The target is a TNase-like domain-containing protein from an Alphaproteobacteria bacterium.

Target sequence: MRQGWAAWTAQAVALAAAAWVFVAPAPATAQEATVSGRARALQADQIVIGTQRISLWGIDAPDPDQDRECVASNRVFYGCYTNAKRALEILVDLGPVECKDTGQKNYVNFPYMTCTMGGIDIAEDLVKSGWAFAFRLQTDKYVAAEATAKAAKKGMWQDGIRYTLPWEWREMNGRPLLGP

Starting nanobody, numbered sequentially along its chain: QVQLVESGGGSVQAGGSLRLSCAASGRVTSSDDMAWFRQAPGKERENVAVIVAEGGRTYYAESVKGRFTISRDNAKNTVYLQMNSLKPEDTAVYYCAAYVLEPIGGYSLEFYKYWGQGTQVTVSS

Co-folded model of the target and the binder:
Amino acid sequence: MRQGWAAWTAQAVALAAAAWVFVAPAPATAQEATVSGRARALQADQIVIGTQRISLWGIDAPDPDQDRECVASNRVFYGCYTNAKRALEILVDLGPVECKDTGQKNYVNFPYMTCTMGGIDIAEDLVKSGWAFAFRLQTDKYVAAEATAKAAKKGMWQDGIRYTLPWEWREMNGRPLLGP
Amino acid sequence: QVQLVESGGGSVQAGGSLRLSCAASGRVTSSDDMAWFRQAPGKERENVAVIVAEGGRTYYAESVKGRFTISRDNAKNTVYLQMNSLKPEDTAVYYCAAYVLEPIGGYSLEFYKYWGQGTQVTVSS
């Protein structure tokens, strides 16, 4: 009695083992977890640590080019970008920042990360202070912080401050939605 | 052109307290964010506390959180740093600084523009 089917099953197993392509996934595996160190603000929602540029995950702050389009009722210019960037600078000047990569990137391949300074969630603090908006296309994480800032009329939520939302401004100006 | 004057420094035993004052005048007003910095011998100057003009929110370096309190008296245009549970590591020259927004000229400089002369704090073991 010939047991030909046993030989075929063994060959199938061998072929499955041949799909064992340990192709060095070498890529970007090890460095994607955390980045830590002294940070500097690049924009109102971007920092740099060493040479790593980082976009803050889950929020959107005024872009540099819209700064002069933000107006207070008693002033010609309010400087929404300038004020928002200062709020970020205050936080990152106080100590080292720790960031965790979300695996998402902006349109120029800078990573989105969640960052803390001294246990303070930086994105959350910017939203609570009224200097950044919850970016719901990315996450709902900061929606409650935004509601609190709005109810307390913090930052850009003050009465008489007029501005265009950053993602609406980018859309109106032919800029990428997931940016800067 | 002196805009900020610190006072209240001195020597104290470990575990003691000091209160620093920073009297602001001239171009520095209650509309400006204020900070305390310190510099120990041989070390870089570091920011230890900030009080924001809008809403009066305060921020602290991790090394002083829970022990130091920044506060402001707008009527006196004066900022304070209450330093409790002092340690030898807190020995430094302490500086008051003011953040100034310059919204003219297309790009804003977002630095601490005005600085006091500093006051020495010495904490003995």

All structures and effects described here are computed predictions, and none has been confirmed by experiment.

## Candidate 1: Tyr99Trp + Glu110Tyr

In the binder's CDR3, Tyr99 lies against target Arg86 and hydrogen-bonds to target Glu89, while Glu110 has no consistent partner. Replacing both is predicted to be severely damaging, so the starting design stands. No reliable binding pose emerges. Tryptophan may be too bulky here, though either replacement could be responsible.

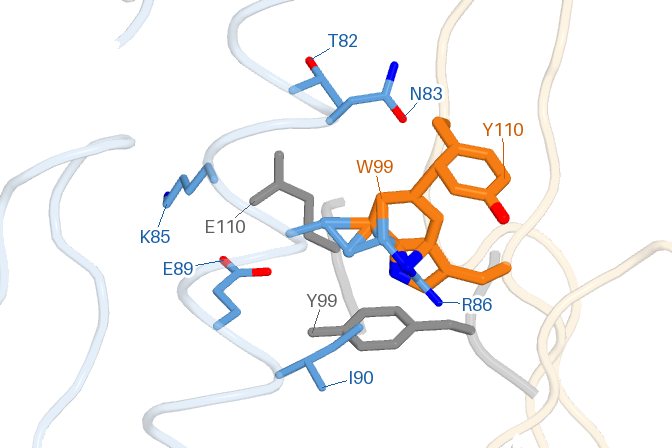
Tyr99Trp + Glu110Tyr near target Arg86 and Glu89, with old side chains gray, new ones orange and target residues blue. In every panel, a dashed line is a polar contact in that particular model; the text follows the consensus of the predictions, so the two can differ.

## Candidate 2: Val50Ile + Tyr99Phe

Val50, in CDR2, rests on target Ile90 and Leu94, and Tyr99 meets target Arg86 and Glu89. Against the starting design, the pair is predicted to be very damaging, leaving the pose uncertain. Even conservative replacements can matter: isoleucine may crowd the hydrophobic patch, and phenylalanine lacks a hydrogen-bonding hydroxyl.

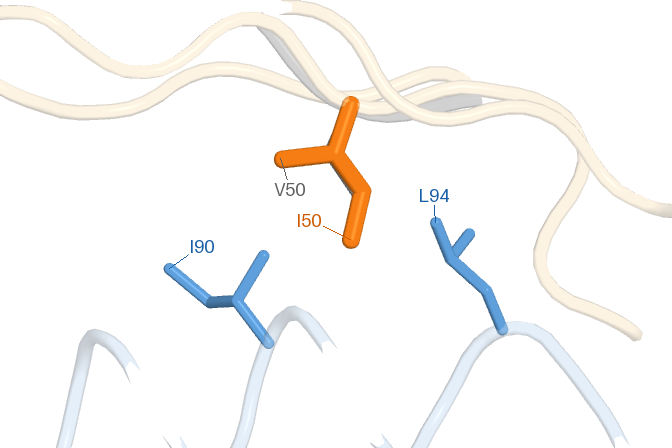
Val50Ile beside target Ile90 and Leu94.

## Candidate 3: Pro103Ile + Leu109Ala

Neither of these CDR3 residues holds a steady contact with the target. Replacing them is predicted to be advantageous, and this becomes the best design so far.

Ile103 now packs against target Phe77, and Ala109 grazes target Thr82. Target Ile90 gains a contact with binder Asp33 and loses one with binder Tyr59. Covering an aromatic ring with a hydrophobic side chain plausibly helps, and the smaller alanine may let the loop settle, but their contributions cannot be separated.

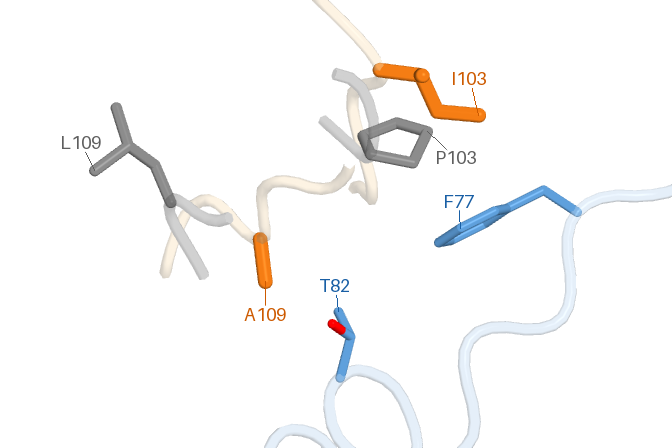
Pro103Ile + Leu109Ala with target Phe77 and Thr82.

## Candidate 4: Glu54Val + Ile103Leu

Glu54, in CDR2, hydrogen-bonds to target Gln158 and the backbone of target Gly155, while Ile103 touches target Phe77. The predicted effect is strongly damaging, with no dependable pose, and candidate 3 is kept. Valine's side chain cannot hydrogen-bond, and leucine's different branching may fit the ring less well.

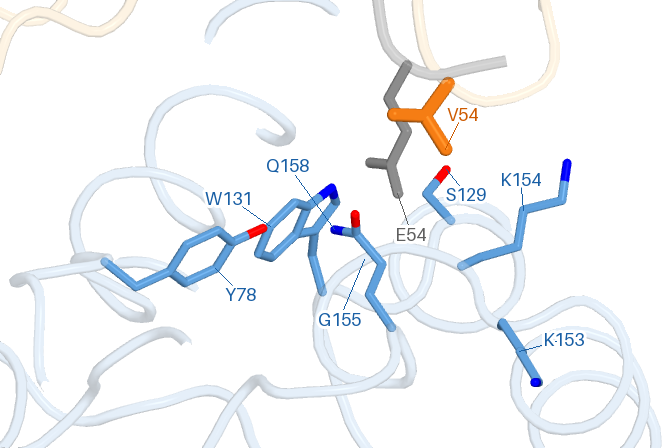
Glu54Val near target Lys154, Gly155 and Gln158.

## Candidate 5: Arg57Pro + Phe111Glu

Arg57, in CDR2, forms a salt bridge with target Asp125, and Phe111, in CDR3, lies against target Glu89 and Asp93. This combination is predicted to be highly damaging, and the binder cannot be placed with confidence. Proline removes the bridging charge, while glutamate would probably be repelled by the two acids.

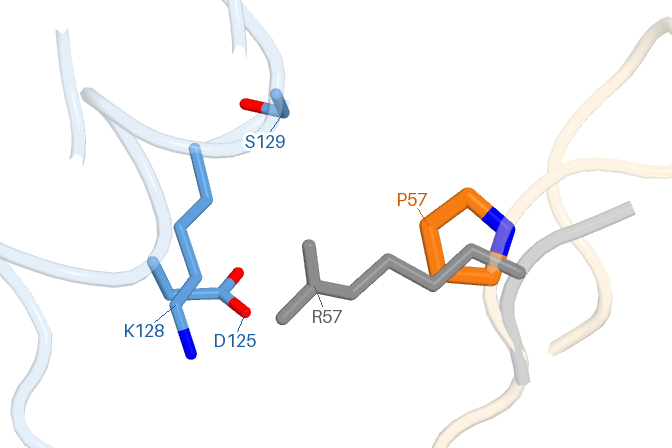
Arg57Pro, overlaid on the earlier pose, near target Asp125 and Lys128.

## Candidate 6: Asp33Leu + Phe111Arg

Asp33, in CDR1, makes a salt bridge with target Arg86 and touches target Ile90. Phe111 sits by target Glu89 and Asp93. Severe damage is predicted, and the pose is unresolved. Arginine might seem suited to those acids, but any benefit could be outweighed by losing the ring or the Asp33 salt bridge.

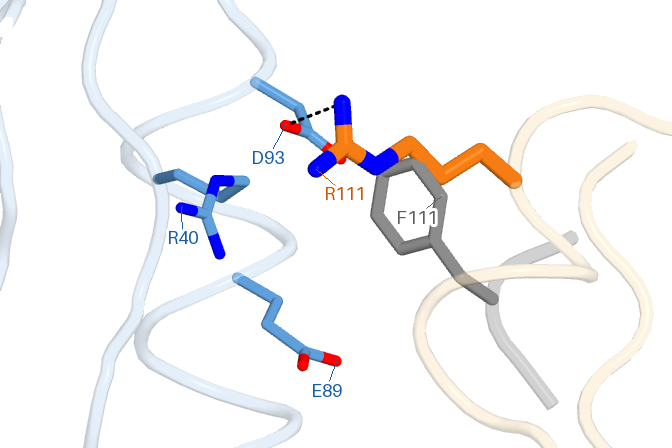
Phe111Arg near target Arg40, Glu89 and Asp93.

## Candidate 7: Asp33Ala + Tyr107Phe

Asp33 pairs with target Arg86, while Tyr107, in CDR3, rests on target Phe77 and Gly79. Together the replacements are predicted to be very damaging, and no convincing complex forms. Since phenylalanine preserves the ring, the missing charge at position 33 is the likelier cause.

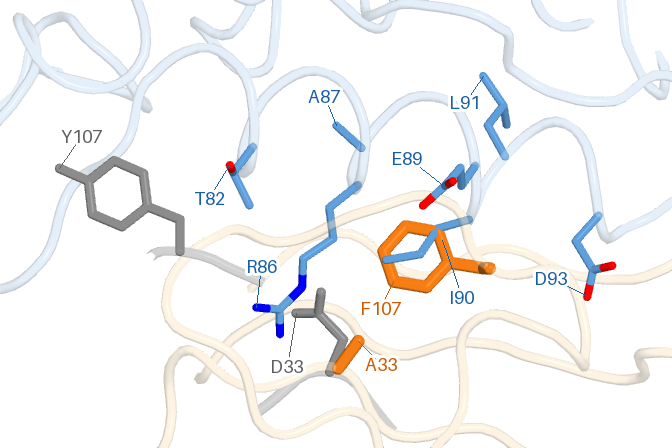
Asp33Ala + Tyr107Phe, overlaid on the earlier pose, with target Thr82, Arg86 and Ile90.

## Candidate 8: Tyr99Thr + Phe111Asn

Tyr99 spans target Arg86, Glu89 and Ile90, hydrogen-bonding to Glu89 and making a backbone hydrogen bond with Arg86. Phe111 touches target Glu89 and Asp93. Exchanging both is predicted to be heavily damaging, with no trustworthy pose. Small polar side chains probably cannot cover as much of this helix as the rings do.

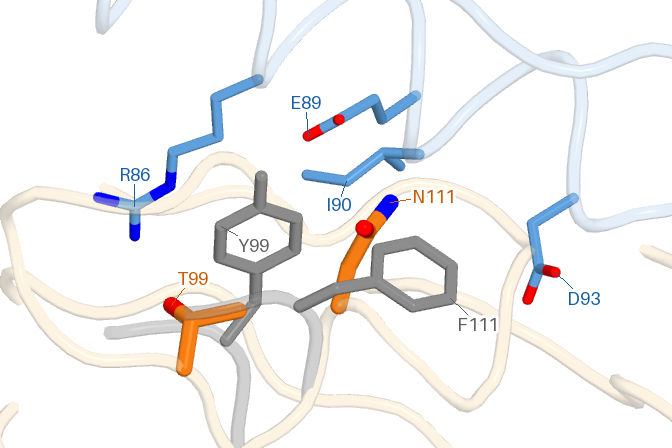
Tyr99Thr + Phe111Asn, overlaid on the earlier pose, with target Arg86, Glu89, Ile90 and Asp93.

## Candidate 9: Asp32Arg + Tyr107Leu + Tyr112Val

In CDR1, Asp32 brushes target Arg86. In CDR3, Tyr107 contacts target Phe77 and Gly79, and Tyr112 skims target Ile90 and Asp93. The trio is predicted to be severely damaging and leaves the placement uncertain. Repulsion between the new arginine and target Arg86 could contribute, as could the loss of two rings.

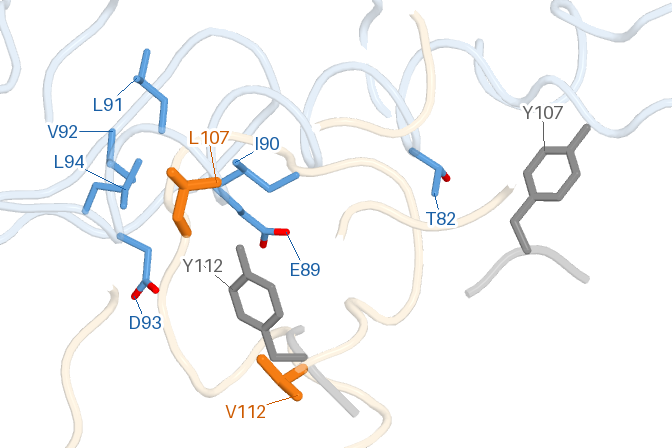
Tyr107Leu + Tyr112Val, overlaid on the earlier pose, with target Thr82, Ile90 and Asp93.

## Candidate 10: Tyr59Ile + Tyr99Lys

Tyr59, in CDR2, covers target Leu91 and Leu94 and hydrogen-bonds to target Asp125. Tyr99 lies along target Arg86, Glu89 and Ile90. The prediction is strongly damaging, with no settled pose, so candidate 3 remains the best design so far. Isoleucine cannot supply the hydrogen bond, and lysine may repel Arg86.

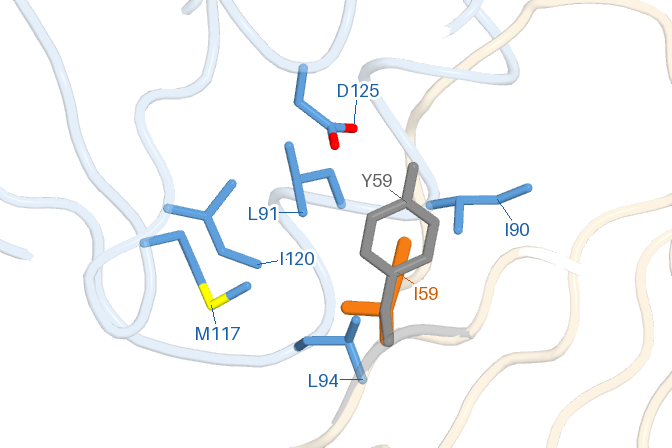
Tyr59Ile, overlaid on the earlier pose, near target Leu91, Leu94 and Asp125.

## Candidate 11: Asp32Asn + Val52Ile + Glu54Asp

Asp32 lightly touches target Arg86, Val52 in CDR2 has no regular partner, and Glu54 hydrogen-bonds to target Gly155 and Gln158. These replacements are predicted to be highly advantageous, and all three are carried forward in the new best design so far.

The new contacts are faint: Asn32 has no steady one, Ile52 grazes target Ile90, and Asp54 brushes target Lys154 and Gly155. More happens in CDR3, where Ala109 gains target Phe77, and Phe111 leaves target Glu89 for Thr82 and Asn83. Tyr99 loses its hydrogen bond to target Glu89, and Asp33 its contact with target Ile90. The replacements' own contacts do not explain the gain, which may come from a resettling of the interface.

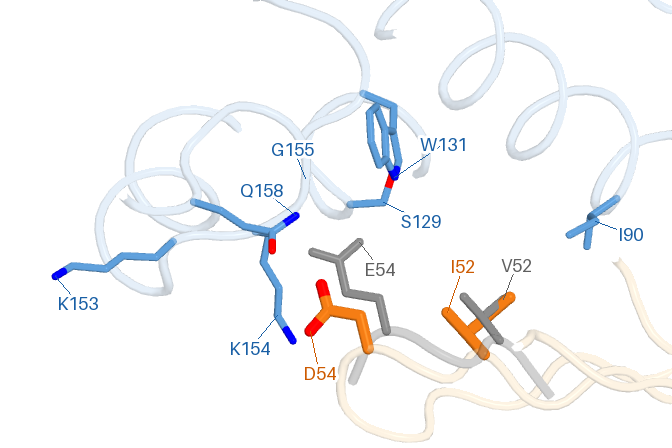
Val52Ile + Glu54Asp with target Ile90, Lys154, Gly155 and Gln158.

## Candidate 12: Ser31Asn + Ser108Ile + Ala109Gly

Ser31, in CDR1, has no steady contact. In CDR3, Ser108 grazes target Phe77, while Ala109 packs against that ring and makes a backbone hydrogen bond with target Thr82. Relative to candidate 11, the set is predicted to be very damaging, and its pose is unreliable. Glycine may loosen the loop, or isoleucine may crowd it.

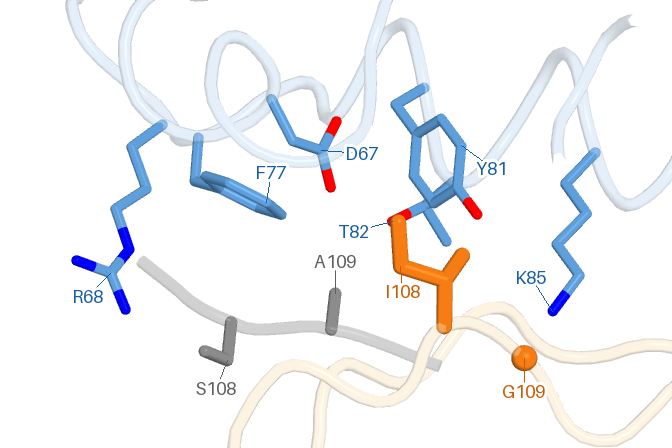
Ser108Ile + Ala109Gly, overlaid on the earlier pose, near target Phe77 and Thr82.

## Candidate 13: Asp33Leu + Tyr59Arg

Asp33 bridges to target Arg86. Tyr59 covers target Ile90, Leu91 and Leu94 and hydrogen-bonds to target Asp125. Changing both is predicted to be severely damaging, with no credible pose. Leucine cannot form the salt bridge, and although arginine could pair with Asp125, it probably suits the hydrophobic patch poorly.

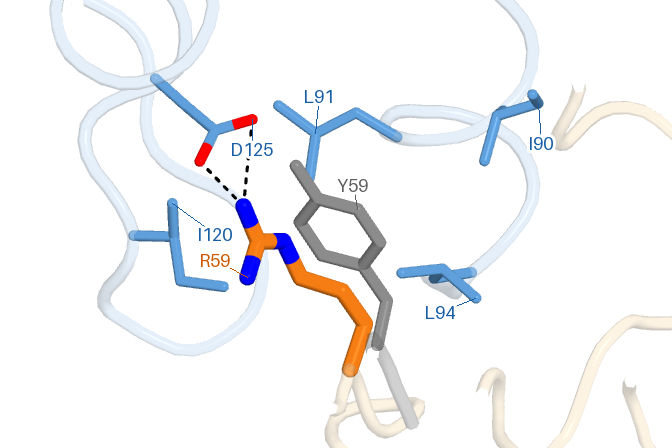
Tyr59Arg near target Ile90, Leu91, Leu94 and Asp125.

## Candidate 14: Asp54Ile + Ile103Pro

Asp54 skims target Lys154 and Gly155, and Ile103 rests on target Phe77. A strongly damaging effect is predicted, and the binder finds no clear placement. Restoring proline probably sacrifices the Phe77 contact, while isoleucine, like valine before it, may be too nonpolar for position 54.

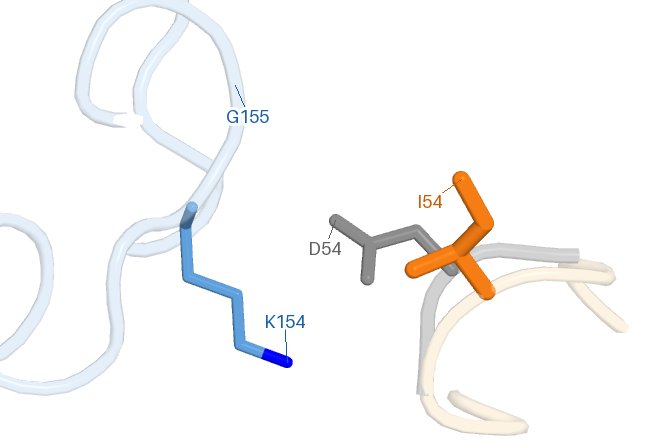
Asp54Ile beside target Lys154 and Gly155.

## Candidate 15: Ser108Leu + Phe111Val

Ser108 brushes target Phe77, while Phe111 lies across target Thr82, Asn83 and Arg86. This pair is predicted to be heavily damaging, although it does yield an interpretable pose. Leu108 only grazes target Gly79, Val111 has no steady partner, and Ala109 loses target Phe77. Valine seems too short to reach the helix, though leucine may also disturb the loop.

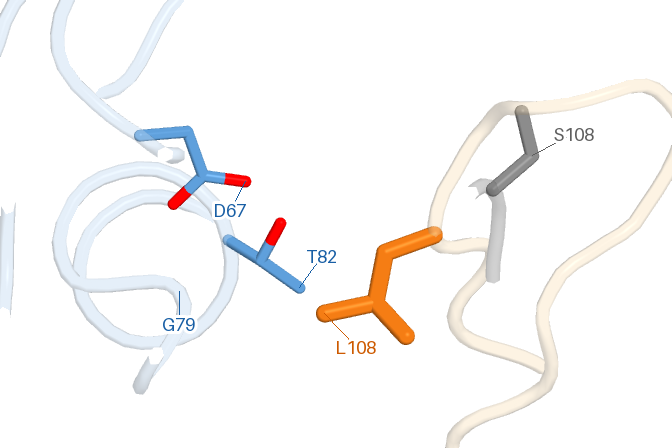
Ser108Leu near target Asp67, Gly79 and Thr82, with the old binder overlaid on the new pose.

## Candidate 16: Tyr99Met + Phe111Val

Both original rings touch target Arg86, and Phe111 also reaches target Thr82 and Asn83. Their replacement is predicted to be very damaging, leaving the pose undefined. Flat rings can lie along an arginine side chain, an arrangement that methionine and valine probably reproduce poorly.

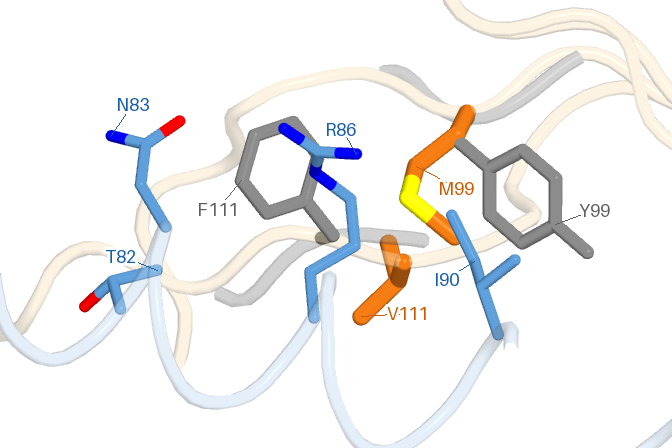
Tyr99Met + Phe111Val, overlaid on the earlier pose, with target Thr82, Asn83 and Arg86.

## Candidate 17: Asp33Asn + Tyr59Val + Ser108Asn

Asp33 pairs with target Arg86, Tyr59 links target Ile90, Leu91 and Leu94 to target Asp125, and Ser108 skims target Phe77. The candidate is predicted to be highly damaging, without a dependable pose. Asparagine keeps the shape of Asp33 but not its charge, and valine lacks tyrosine's reach and hydroxyl; either loss could matter.

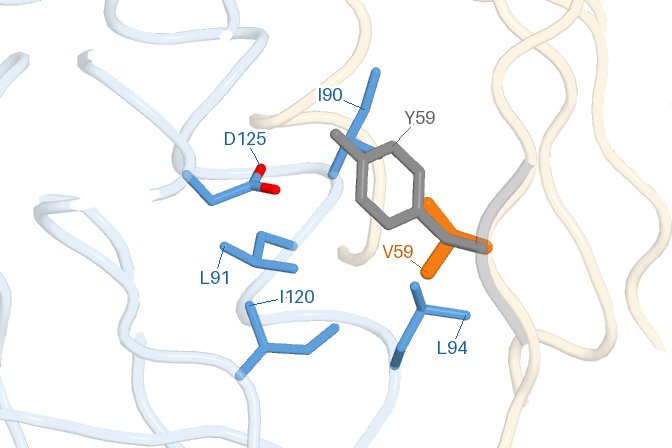
Tyr59Val, overlaid on the earlier pose, near target Ile90, Leu91, Leu94 and Asp125.

## Candidate 18: Tyr99Gly + Ala109Leu + Lys113Arg

Tyr99 rests on target Arg86, Ala109 meets target Phe77 and Thr82, and Lys113, also in CDR3, grazes target Asp93. Severe damage is predicted, with no reliable pose, and candidate 11 is kept. Glycine removes the ring entirely, and leucine may no longer fit now that position 109 lies close to the target.

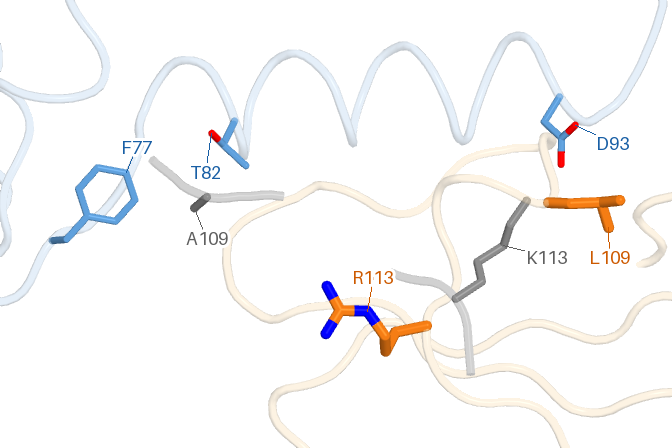
Ala109Leu + Lys113Arg, overlaid on the earlier pose, with target Phe77, Thr82 and Asp93.

## What the predictions favor

The best design overall is candidate 11, which carries Asp32Asn + Val52Ile + Glu54Asp + Pro103Ile + Leu109Ala. Its interface is modelled with confidence and is predicted to be far better than the starting one.

Final sequence: QVQLVESGGGSVQAGGSLRLSCAASGRVTSSNDMAWFRQAPGKERENVAVIIADGGRTYYAESVKGRFTISRDNAKNTVYLQMNSLKPEDTAVYYCAAYVLEIIGGYSAEFYKYWGQGTQVTVSS

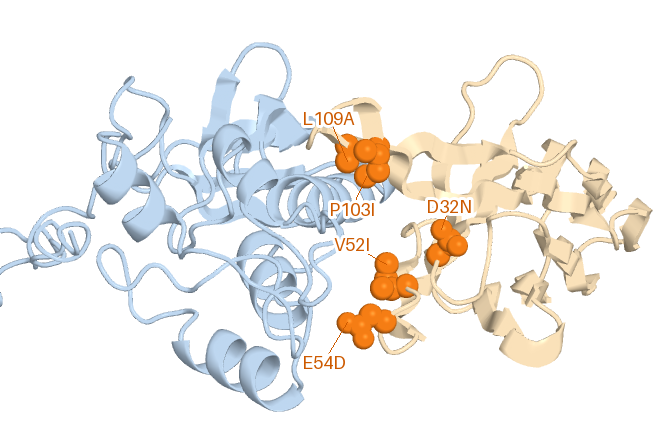
The whole final complex, with the target pale blue, the binder pale orange and side chains that differ from the start as orange spheres.

The predictions favor a binder that covers the target helix from Thr82 to Leu94, with salt bridges from binder Asp33 to target Arg86 and from binder Arg57 to target Asp125. The target's hydrophobic patch of Ile90, Leu91 and Leu94 suits the binder's compact Val50 and its Tyr59, whose hydroxyl also reaches Asp125. Framework Asn47 adds a hydrogen bond to target Asp93.

In CDR3, the predictions favor aromatic rings at 99 and 111 against target Arg86, with Tyr107 against target Arg68. Target Phe77 is best met by hydrophobic Ile103 and small Ala109.

Because replacements always come in groups, lessons about single positions remain inferences. With that caution, the predictions argue against neutralizing Asp33 or Arg57, replacing Tyr59, Tyr99 or Phe111, enlarging Ser108, or making position 54 hydrophobic. They favor keeping the established salt bridges and rings while adjusting residues that have little contact or lie at the edge of the interface.